# Reading a minibinder interface on a Tox-PL-2 domain

The surface this binder covers is made mostly of loops, with a tyrosine and a glutamine contributed by strands. It offers hydrophobic side chains alongside polar groups and an acidic aspartate. It belongs to a Tox-PL-2 domain-containing protein from Cyanobacteriota, and the sequence here may be just one domain of that protein.

Target sequence: MTNEGEKISAIQIQQIQAIAKQYDIGTCSQCAAAIKSYLKSQNIQGRHIRVETFSPYGLQGIIYDDGTNQQIATNGFHEGIAINIGVEKVFDNIYNQGKPIDQWFQDLVVIPGNQLNLINKEQF

Starting design, a minibinder of 72 residues: QPLTRKERRGEREGKAFIEFLRALLASGKSAAEIRREFDAFLANNFAPRSAFLFRLWFRNKFPERYARYFLQ

Predicted structure:
Amino acid sequence: MTNEGEKISAIQIQQIQAIAKQYDIGTCSQCAAAIKSYLKSQNIQGRHIRVETFSPYGLQGIIYDDGTNQQIATNGFHEGIAINIGVEKVFDNIYNQGKPIDQWFQDLVVIPGNQLNLINKEQF
Amino acid sequence: QPLTRKERRGEREGKAFIEFLRALLASGKSAAEIRREFDAFLANNFAPRSAFLFRLWFRNKFPERYARYFLQ
């Protein structure tokens, strides 16, 4: 295969990581917005993604991350920025170094009976 | 889209938990009794991962009550 996903420089990746490190749990949307603004200023394409929970029984609100063994959302959603850099990776306030999107989603855990939906908020 | 068997089990478990919790909190029992019955219900009715997530949900939704019952 090829290095078709290699369009972003190491310095640009380091800047994304530095931006993401500034955001604590509970500020995922602000983190995503800041990374997206930087990428747009650099003419780098990506996706602003969001996961949302749904529960028919009112037990929503939790997203737990098995990768870091911590709760990352209490209000039923989480957001990040996906960039294709060899493989598609998500940068968020939890995974400042980036995480392959399939693993990123696979590690998100919700209450039994809840659904977790992946939404593309914006392709930029 | 039809639910899978796992998703149907999860909905049944979620319903069982919320019905139990509503009855327990309305019972007038002491904090110590509530703690014991809550812990026993989770242990007897759910796999450890589900029990953990239901407890986490309760802590998030009712943090002051959770502290009263579990974090004296």
């Amino acid at each position: 295969m090829t290095n078709e996903g290699e369009k972003i420089s190491a310095i640009q990746i380091q800047q994304i990581q530095a931006i993401a490190k500034q955001y604590d749990i509970g500020t995922c949307s602000q983190c995503a917005a800041a990374i997206k603004s930087y990428l747009k200023s650099q003419n780098i394409q990506g996706r602003h993604i969001r996961v949302e929970t749904f529960s028919p029984y009112g037990l929503q609100g939790i997203i737990y991350d098995d990768g870091t063994n911590q709760q990352i959302a209490t209000n039923g959603f989480h957001e990040g920025i996906a960039i294709n850099i060899g493989v598609e990776k998500v940068f968020d306030n939890i995974y400042n170094q980036g995480k392959p999107i399939d693993q990123w989603f696979q590690d998100l855990v919700v209450i039994p009976g809840n659904q977790l939906n992946l939404i593309n908020k914006e392709q930029f | 889209q039809p639910l899978t068997r796992k998703e149907r089990r999860g909905e049944r478990e979620g319903k069982a938990f919320i019905e139990f919790l509503r009855a327990l909190l309305a019972s007038g029992k002491s904090a110590a009794e509530i703690r014991r019955e809550f812990d026993a219900f989770l242990a007897n009715n759910f796999a450890p991962r589900s029990a953990f997530l239901f407890r986490l949900w309760f802590r998030n939704k009712f943090p002051e009550r959770y502290a009263r019952y579990f974090l004296q």

All structures and binding outcomes here come from computation, not from experiment.

At the start, binder helix 1 lies against target Y57 and L59, while helix 3 spans target L59, Q60, I62, Y64, D66, Q71, V109, I111 and P112. Mutations always refer to the binder. Each candidate is made from, and compared with, the working design, meaning the highest-ranked sequence so far.

## Candidate 1: I18S

What happens when an isoleucine in helix 1 becomes a small, polar serine?

Result: Predicted affinity rises, and I18S enters the working design. Isoleucine only grazes target L59, and serine only grazes target Y57. Elsewhere, binder G10 gains a backbone-to-backbone hydrogen bond with target G113, and binder W57 moves its hydrogen bond from the backbone of target Q60 to that of L59. The benefit may come from this resettling.

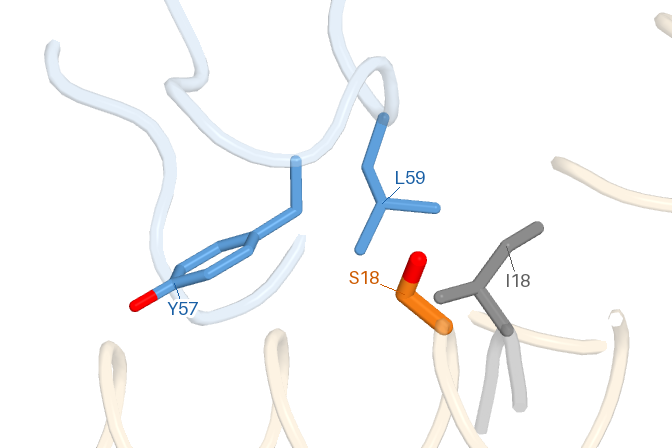
I18S beside target Y57 and L59, with the old side chain gray, the new one orange and target residues blue. Only one of the repeated predictions is pictured each time, with dashes for its possible hydrogen bonds; the discussion ignores those that don't recur across predictions.

## Candidate 2: L56P

How does proline fare in place of a helix 3 leucine?

Result: The candidate ranks far lower. Leucine rests against target I62 and Q71, whereas the proline variant cannot be placed reliably on the target. Proline lacks the backbone NH that a helix uses for hydrogen bonding, so it may distort helix 3 as well as remove packing.

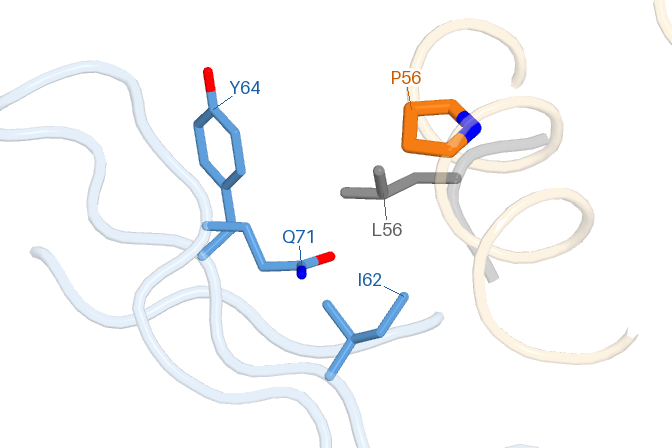
L56P laid onto the earlier design's pose, with target I62, Y64 and Q71.

## Candidate 3: S50R and L53R

What do two new arginines do in helix 3?

Result: They make a much poorer predicted binder, with no dependable binding position. In the working design, S50 brushes target P112, and binder L53 sits against target V109 and P112. Long, charged side chains probably suit this hydrophobic patch badly, though the two effects cannot be separated.

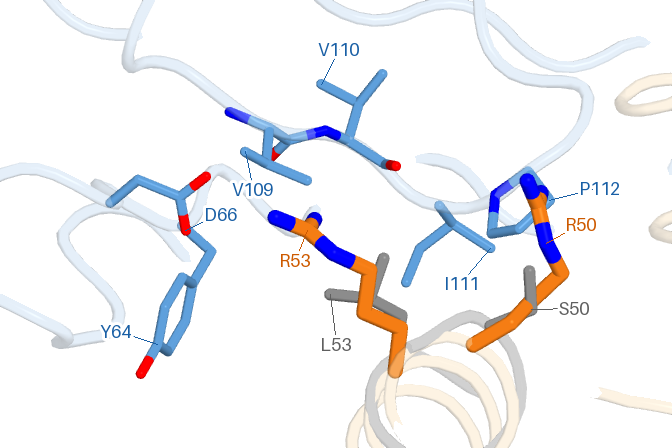
S50R and L53R laid onto the earlier design's pose, with target Y64, D66 and V109 to P112.

## Candidate 4: N60T

What follows from exchanging asparagine for threonine in helix 3?

Result: Predicted affinity rises sharply, and N60T is carried forward. Both residues touch target I62 and hydrogen bond to target Q71, but threonine also meets target T74. Its hydroxyl and methyl groups seem to suit a partly polar, partly hydrophobic site. In addition, binder S18 settles against target L59, binder K61 reaches target G61, and binder W57 returns its hydrogen bond to the target Q60 backbone.

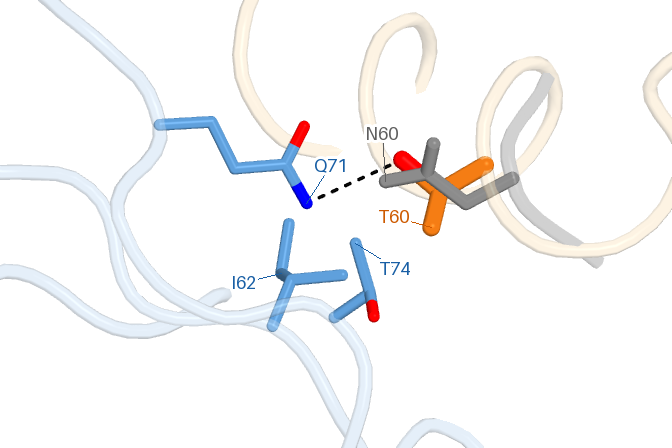
N60T with target I62, Q71 and T74.

## Candidate 5: S50W

How does helix 3 respond when a serine grows into tryptophan?

Result: This variant ranks far below the working design. Serine makes only glancing contact with target P112, and with tryptophan the binder's placement becomes uncertain. There may be too little room for a large side chain, which would also fit the candidate containing S50R.

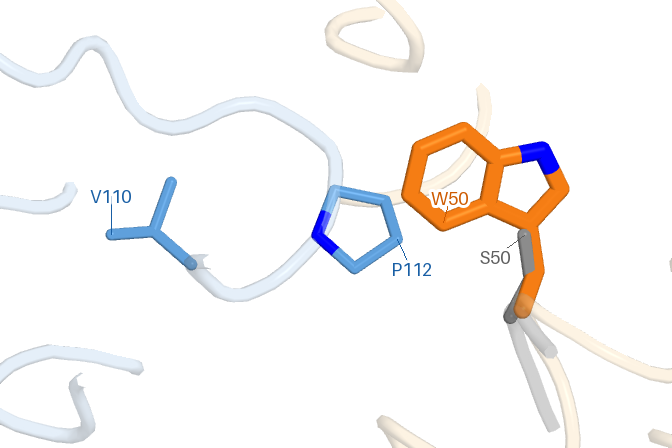
S50W with target V110 and P112.

## Candidate 6: L53Y

What if an aromatic ring replaces this helix 3 leucine?

Result: Predicted affinity falls. Leucine nestles against target V109, I111 and P112. Tyrosine keeps the first two but trades P112 for target Y64, and binder R49 loses its contact with target V109. The longer, flatter side chain appears to fit this patch less well.

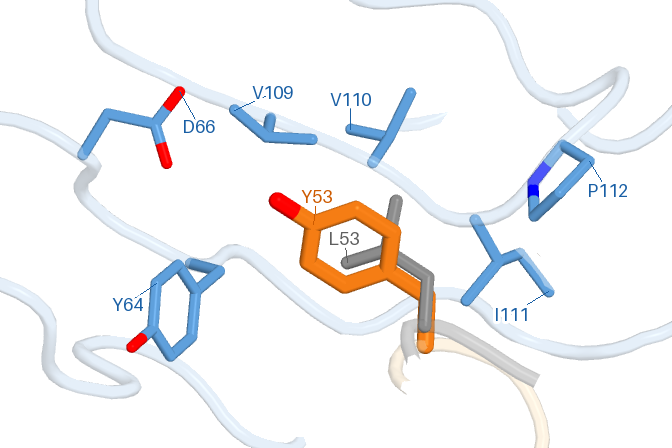
L53Y with target Y64, D66 and V109 to P112.

## Candidate 7: R49L

What is the effect of turning a helix 3 arginine into leucine?

Result: The candidate is a far poorer predicted binder. Arginine forms a salt bridge with target D66 and leans on target V109, while the leucine variant has no convincing bound arrangement. Leucine cannot pair with aspartate, so the missing charge is a likely cause.

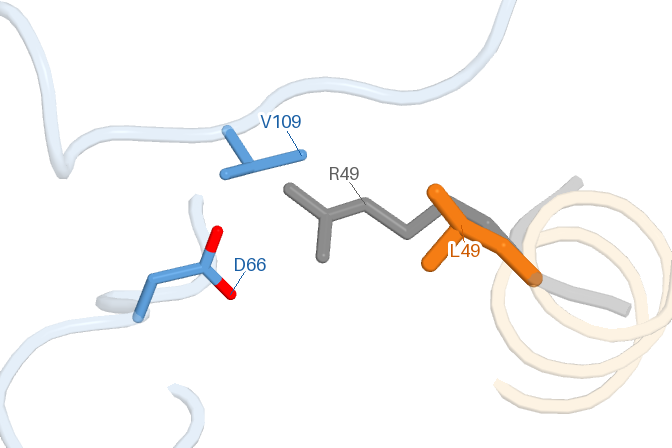
R49L laid onto the earlier design's pose, with target D66 and V109.

## Candidate 8: K61L

How does leucine compare with lysine further along helix 3?

Result: It ranks lower. Lysine lies against target G61 and donates a hydrogen bond to the backbone of target T74. Leucine touches target Q60 instead, which apparently does not make up for losing a long side chain with a polar tip.

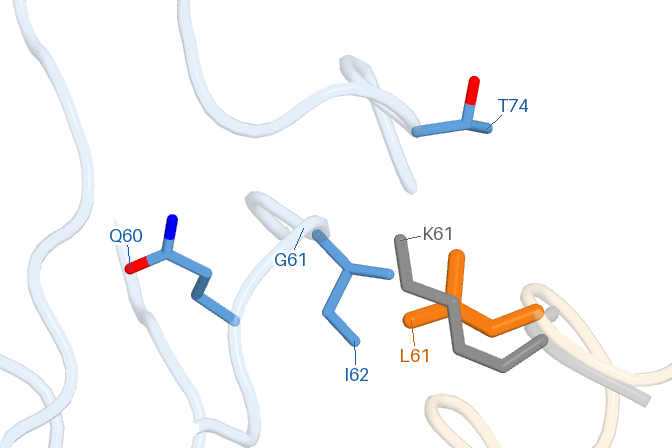
K61L with target Q60, G61, I62 and T74.

## Candidate 9: F54M

What changes when a helix 3 phenylalanine becomes a flexible methionine?

Result: Predicted affinity drops. Methionine keeps the contact with target P112 and adds target I111. Binder L53 gains target Y64, and binder S18 and W57 gain hydrogen bonds to the target backbone. However, binder K61 loses both target G61 and T74. That loss may outweigh the gains, but the contacts do not clearly explain the outcome.

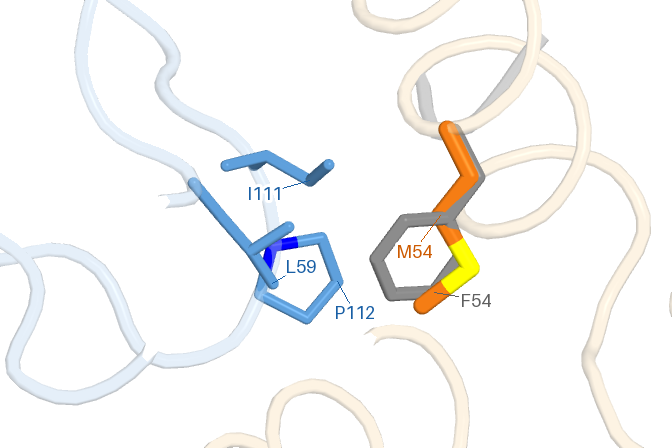
F54M with target L59, I111 and P112.

## Candidate 10: F54N and W57A

What happens when two aromatic residues in helix 3 become asparagine and alanine?

Result: The pair ranks far lower. Binder F54 covers target P112, and binder W57 covers target L59, I62 and I111 while bonding to the Q60 backbone. Neither replacement keeps a consistent contact. The binder shifts, bringing its S18 and R22 to target Y57 and its F46 to target P112, but losing the salt bridge to target D66 and packing at V109. One or both rings probably help hold helix 3 in place.

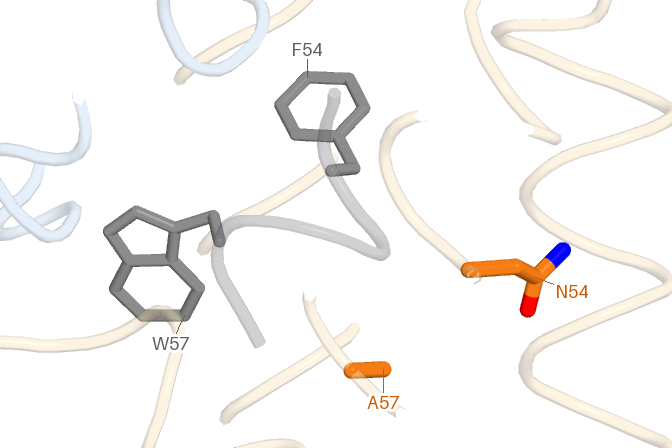
F54N and W57A, with the old binder laid onto the new pose.

## Candidate 11: W57M

How does methionine do in place of the helix 3 tryptophan?

Result: Predicted affinity falls steeply. Methionine still reaches target L59 and I111, but loses target I62 and the hydrogen bond to the Q60 backbone. Binder K61 also lets go of target G61 and T74. Being hydrophobic does not seem sufficient here, perhaps because a flexible chain gives less support than a broad ring.

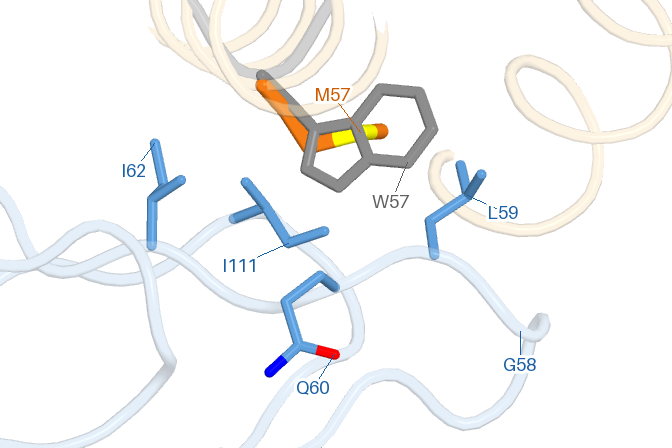
W57M with target G58, L59, Q60, I62 and I111.

## Candidate 12: W57Y

How does tyrosine do at the same position?

Result: Predicted affinity is essentially unchanged, and the working design keeps tryptophan. Tyrosine contacts target L59 and I111, without target I62 or the Q60 hydrogen bond. Binder L53 loses target I111, and binder K61 loses target G61. Since methionine touches the same residues as tyrosine yet ranks far lower, the ring may matter more than the hydrogen bond.

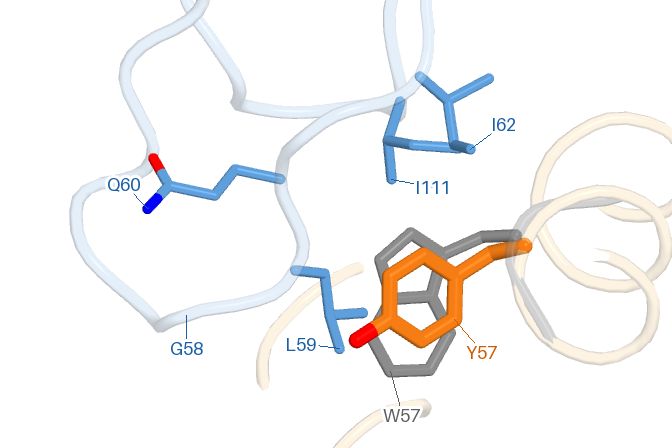
W57Y with target G58, L59, Q60, I62 and I111.

## Candidate 13: T60I

What if the helix 3 threonine becomes isoleucine, another branched residue?

Result: A much poorer predicted binder emerges. Threonine fits against target I62 and T74 and hydrogen bonds to target Q71, while the isoleucine variant finds no trustworthy placement. Both asparagine and threonine make that bond and isoleucine's side chain cannot, suggesting that this site needs a polar group.

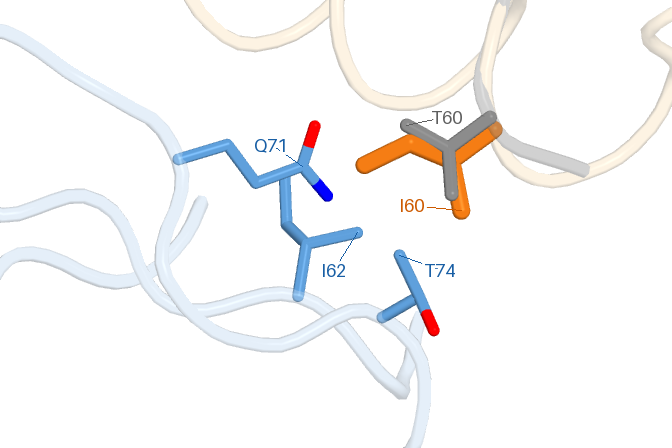
T60I laid onto the earlier design's pose, with target I62, Q71 and T74.

## Candidate 14: L53A

What comes of shortening this helix 3 leucine to alanine?

Result: The design ranks far lower, and its bound position is left in doubt. Leucine spans target V109, I111 and P112, a patch that a lone methyl group probably cannot fill. Together with L53Y, this points to a preference for a medium-sized aliphatic side chain.

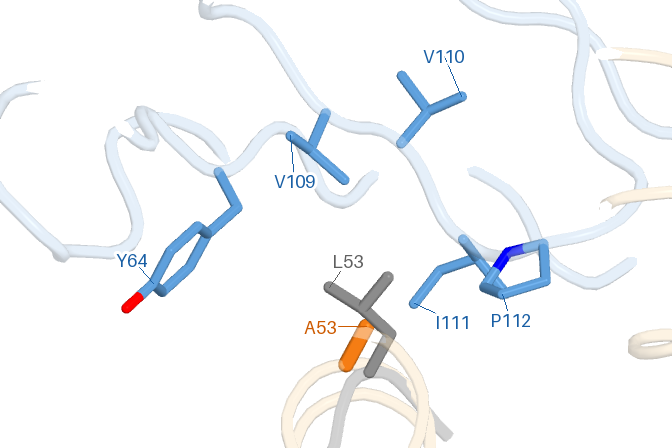
L53A with target Y64 and V109 to P112.

## Candidate 15: F52I and W57D

How do isoleucine and aspartate compare with two helix 3 rings?

Result: Predicted affinity falls a long way, and no reliable complex is modelled. In the working design, F52 lies against target Y64 and W57 against target L59, I62 and I111. Placing a charge among those hydrophobic residues is plausibly costly, but neither mutation is tested alone.

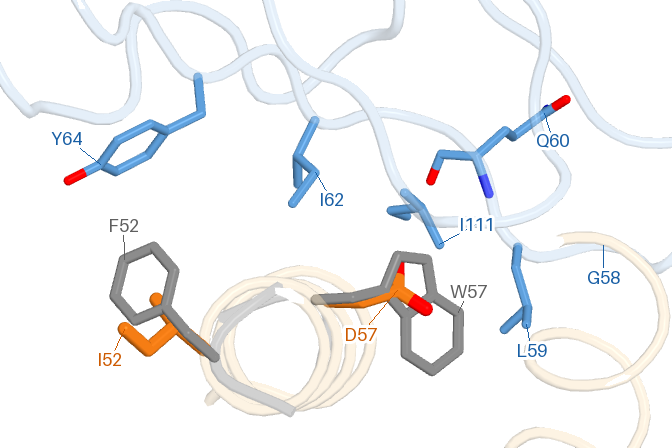
F52I and W57D with target L59, Q60, I62, Y64 and I111.

## Candidate 16: E7L and G14I

What do two added hydrophobic side chains do in helix 1?

Result: The candidate is a poorer predicted binder. Binder E7 has no lasting contact, and leucine there only skims target Q115. Binder G14 lightly touches target L59 and P112, whereas isoleucine presses against both, plus target Y57 and G113. Meanwhile, binder K15 loses target Y57, binder S18 loses target L59, and binder W57 loses its bond to target Q60. The added bulk may prop neighboring residues away from their partners.

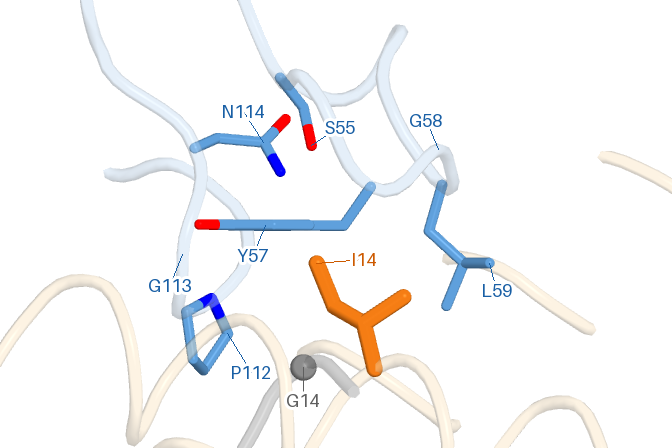
G14I with target Y57, L59, P112 and G113.

## Candidate 17: F54W and L56V

What happens when one helix 3 side chain grows and another shrinks?

Result: The combination ranks far lower, with no well-defined place on the target. Before the change, binder F54 meets target P112 and binder L56 meets target I62, Y64 and Q71. Tryptophan may crowd its site, and valine is shorter and less suited to helices than leucine. Either or both could be responsible.

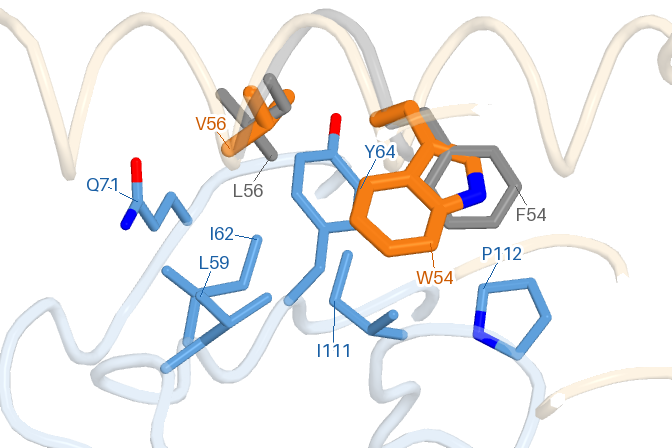
F54W and L56V with target L59, I62, Y64, Q71, I111 and P112.

## Candidate 18: K15E and W57F

What follows from reversing a charge in helix 1 and using a smaller ring in helix 3?

Result: This is a better predicted binder, and both mutations join the working design. Glutamate lies against target Y57, just as lysine does. Phenylalanine keeps target L59 and I111, gives up I62, and packs against target Q60 instead of hydrogen bonding to it. Binder K61 loses target G61. The outcome fits a preference for a ring at binder position 57, but the contacts do not explain the gain, and neither mutation can be credited alone.

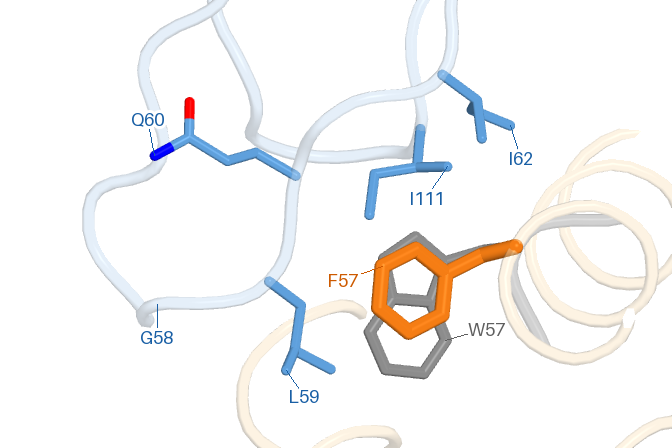
W57F with target G58, L59, Q60, I62 and I111.

## Candidate 19: L56K

How does lysine fare in place of a helix 3 leucine?

Result: Predicted affinity falls sharply. Leucine sits among target I62, Y64 and Q71, and the lysine variant cannot be positioned with any assurance. A charged tip probably suits this largely nonpolar contact poorly, and lost leucine packing could be common to every variant at this position.

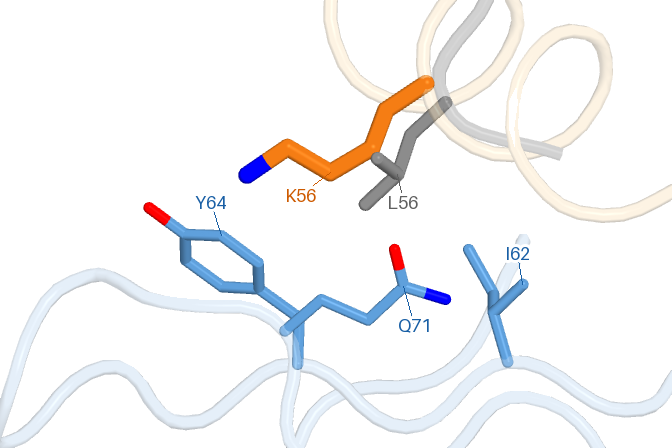
L56K laid onto the earlier design's pose, with target I62, Y64 and Q71.

## The final design

Candidate 18 ranks highest overall. It carries K15E, I18S, W57F and N60T, is a far better predicted binder than the starting design, and has an interface that is modelled with confidence.

Final sequence: QPLTRKERRGEREGEAFSEFLRALLASGKSAAEIRREFDAFLANNFAPRSAFLFRLFFRTKFPERYARYFLQ

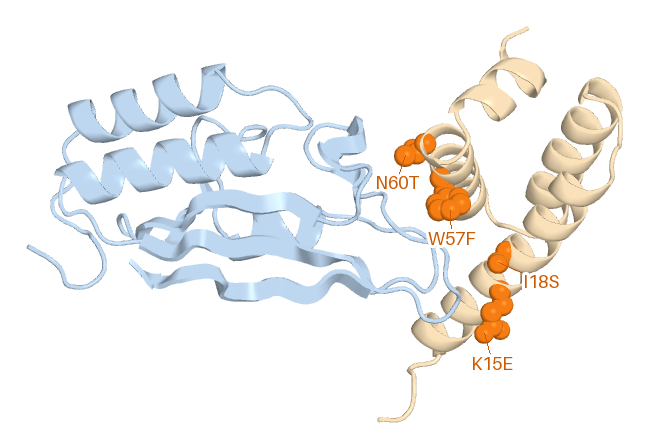
The final complex, with the target pale blue, the binder pale orange and the side chains that differ from the start as orange spheres.

## What this target wants from a binder

The predictions favor an interface carried by helix 3, with a closely fitted hydrophobic center. They prefer leucine at binder position 53, against target V109, I111 and P112, and at position 56, against target I62, Y64 and Q71. Binder position 57 calls for an aromatic ring over target L59 and I111. Phenylalanine is preferred to methionine at 54, while binder F52 covers target Y64 but is never varied alone.

Around that center, the predictions favor specific polar partners: binder R49 for a salt bridge with target D66, binder T60 for packing and a hydrogen bond with target Q71, and binder K61 for the backbone of target T74. In helix 1, which meets target P56, Y57 and L59, serine ranks above isoleucine at position 18.

The binder changes to avoid, on these predictions, are bulk at 50, a much smaller or larger residue at 53, proline or lysine at 56, a nonaromatic residue at 57, and purely hydrophobic replacements at 49, 60 or 61. Extra packing, as with F54M or with E7L and G14I together, can also rank lower when established contacts nearby are lost.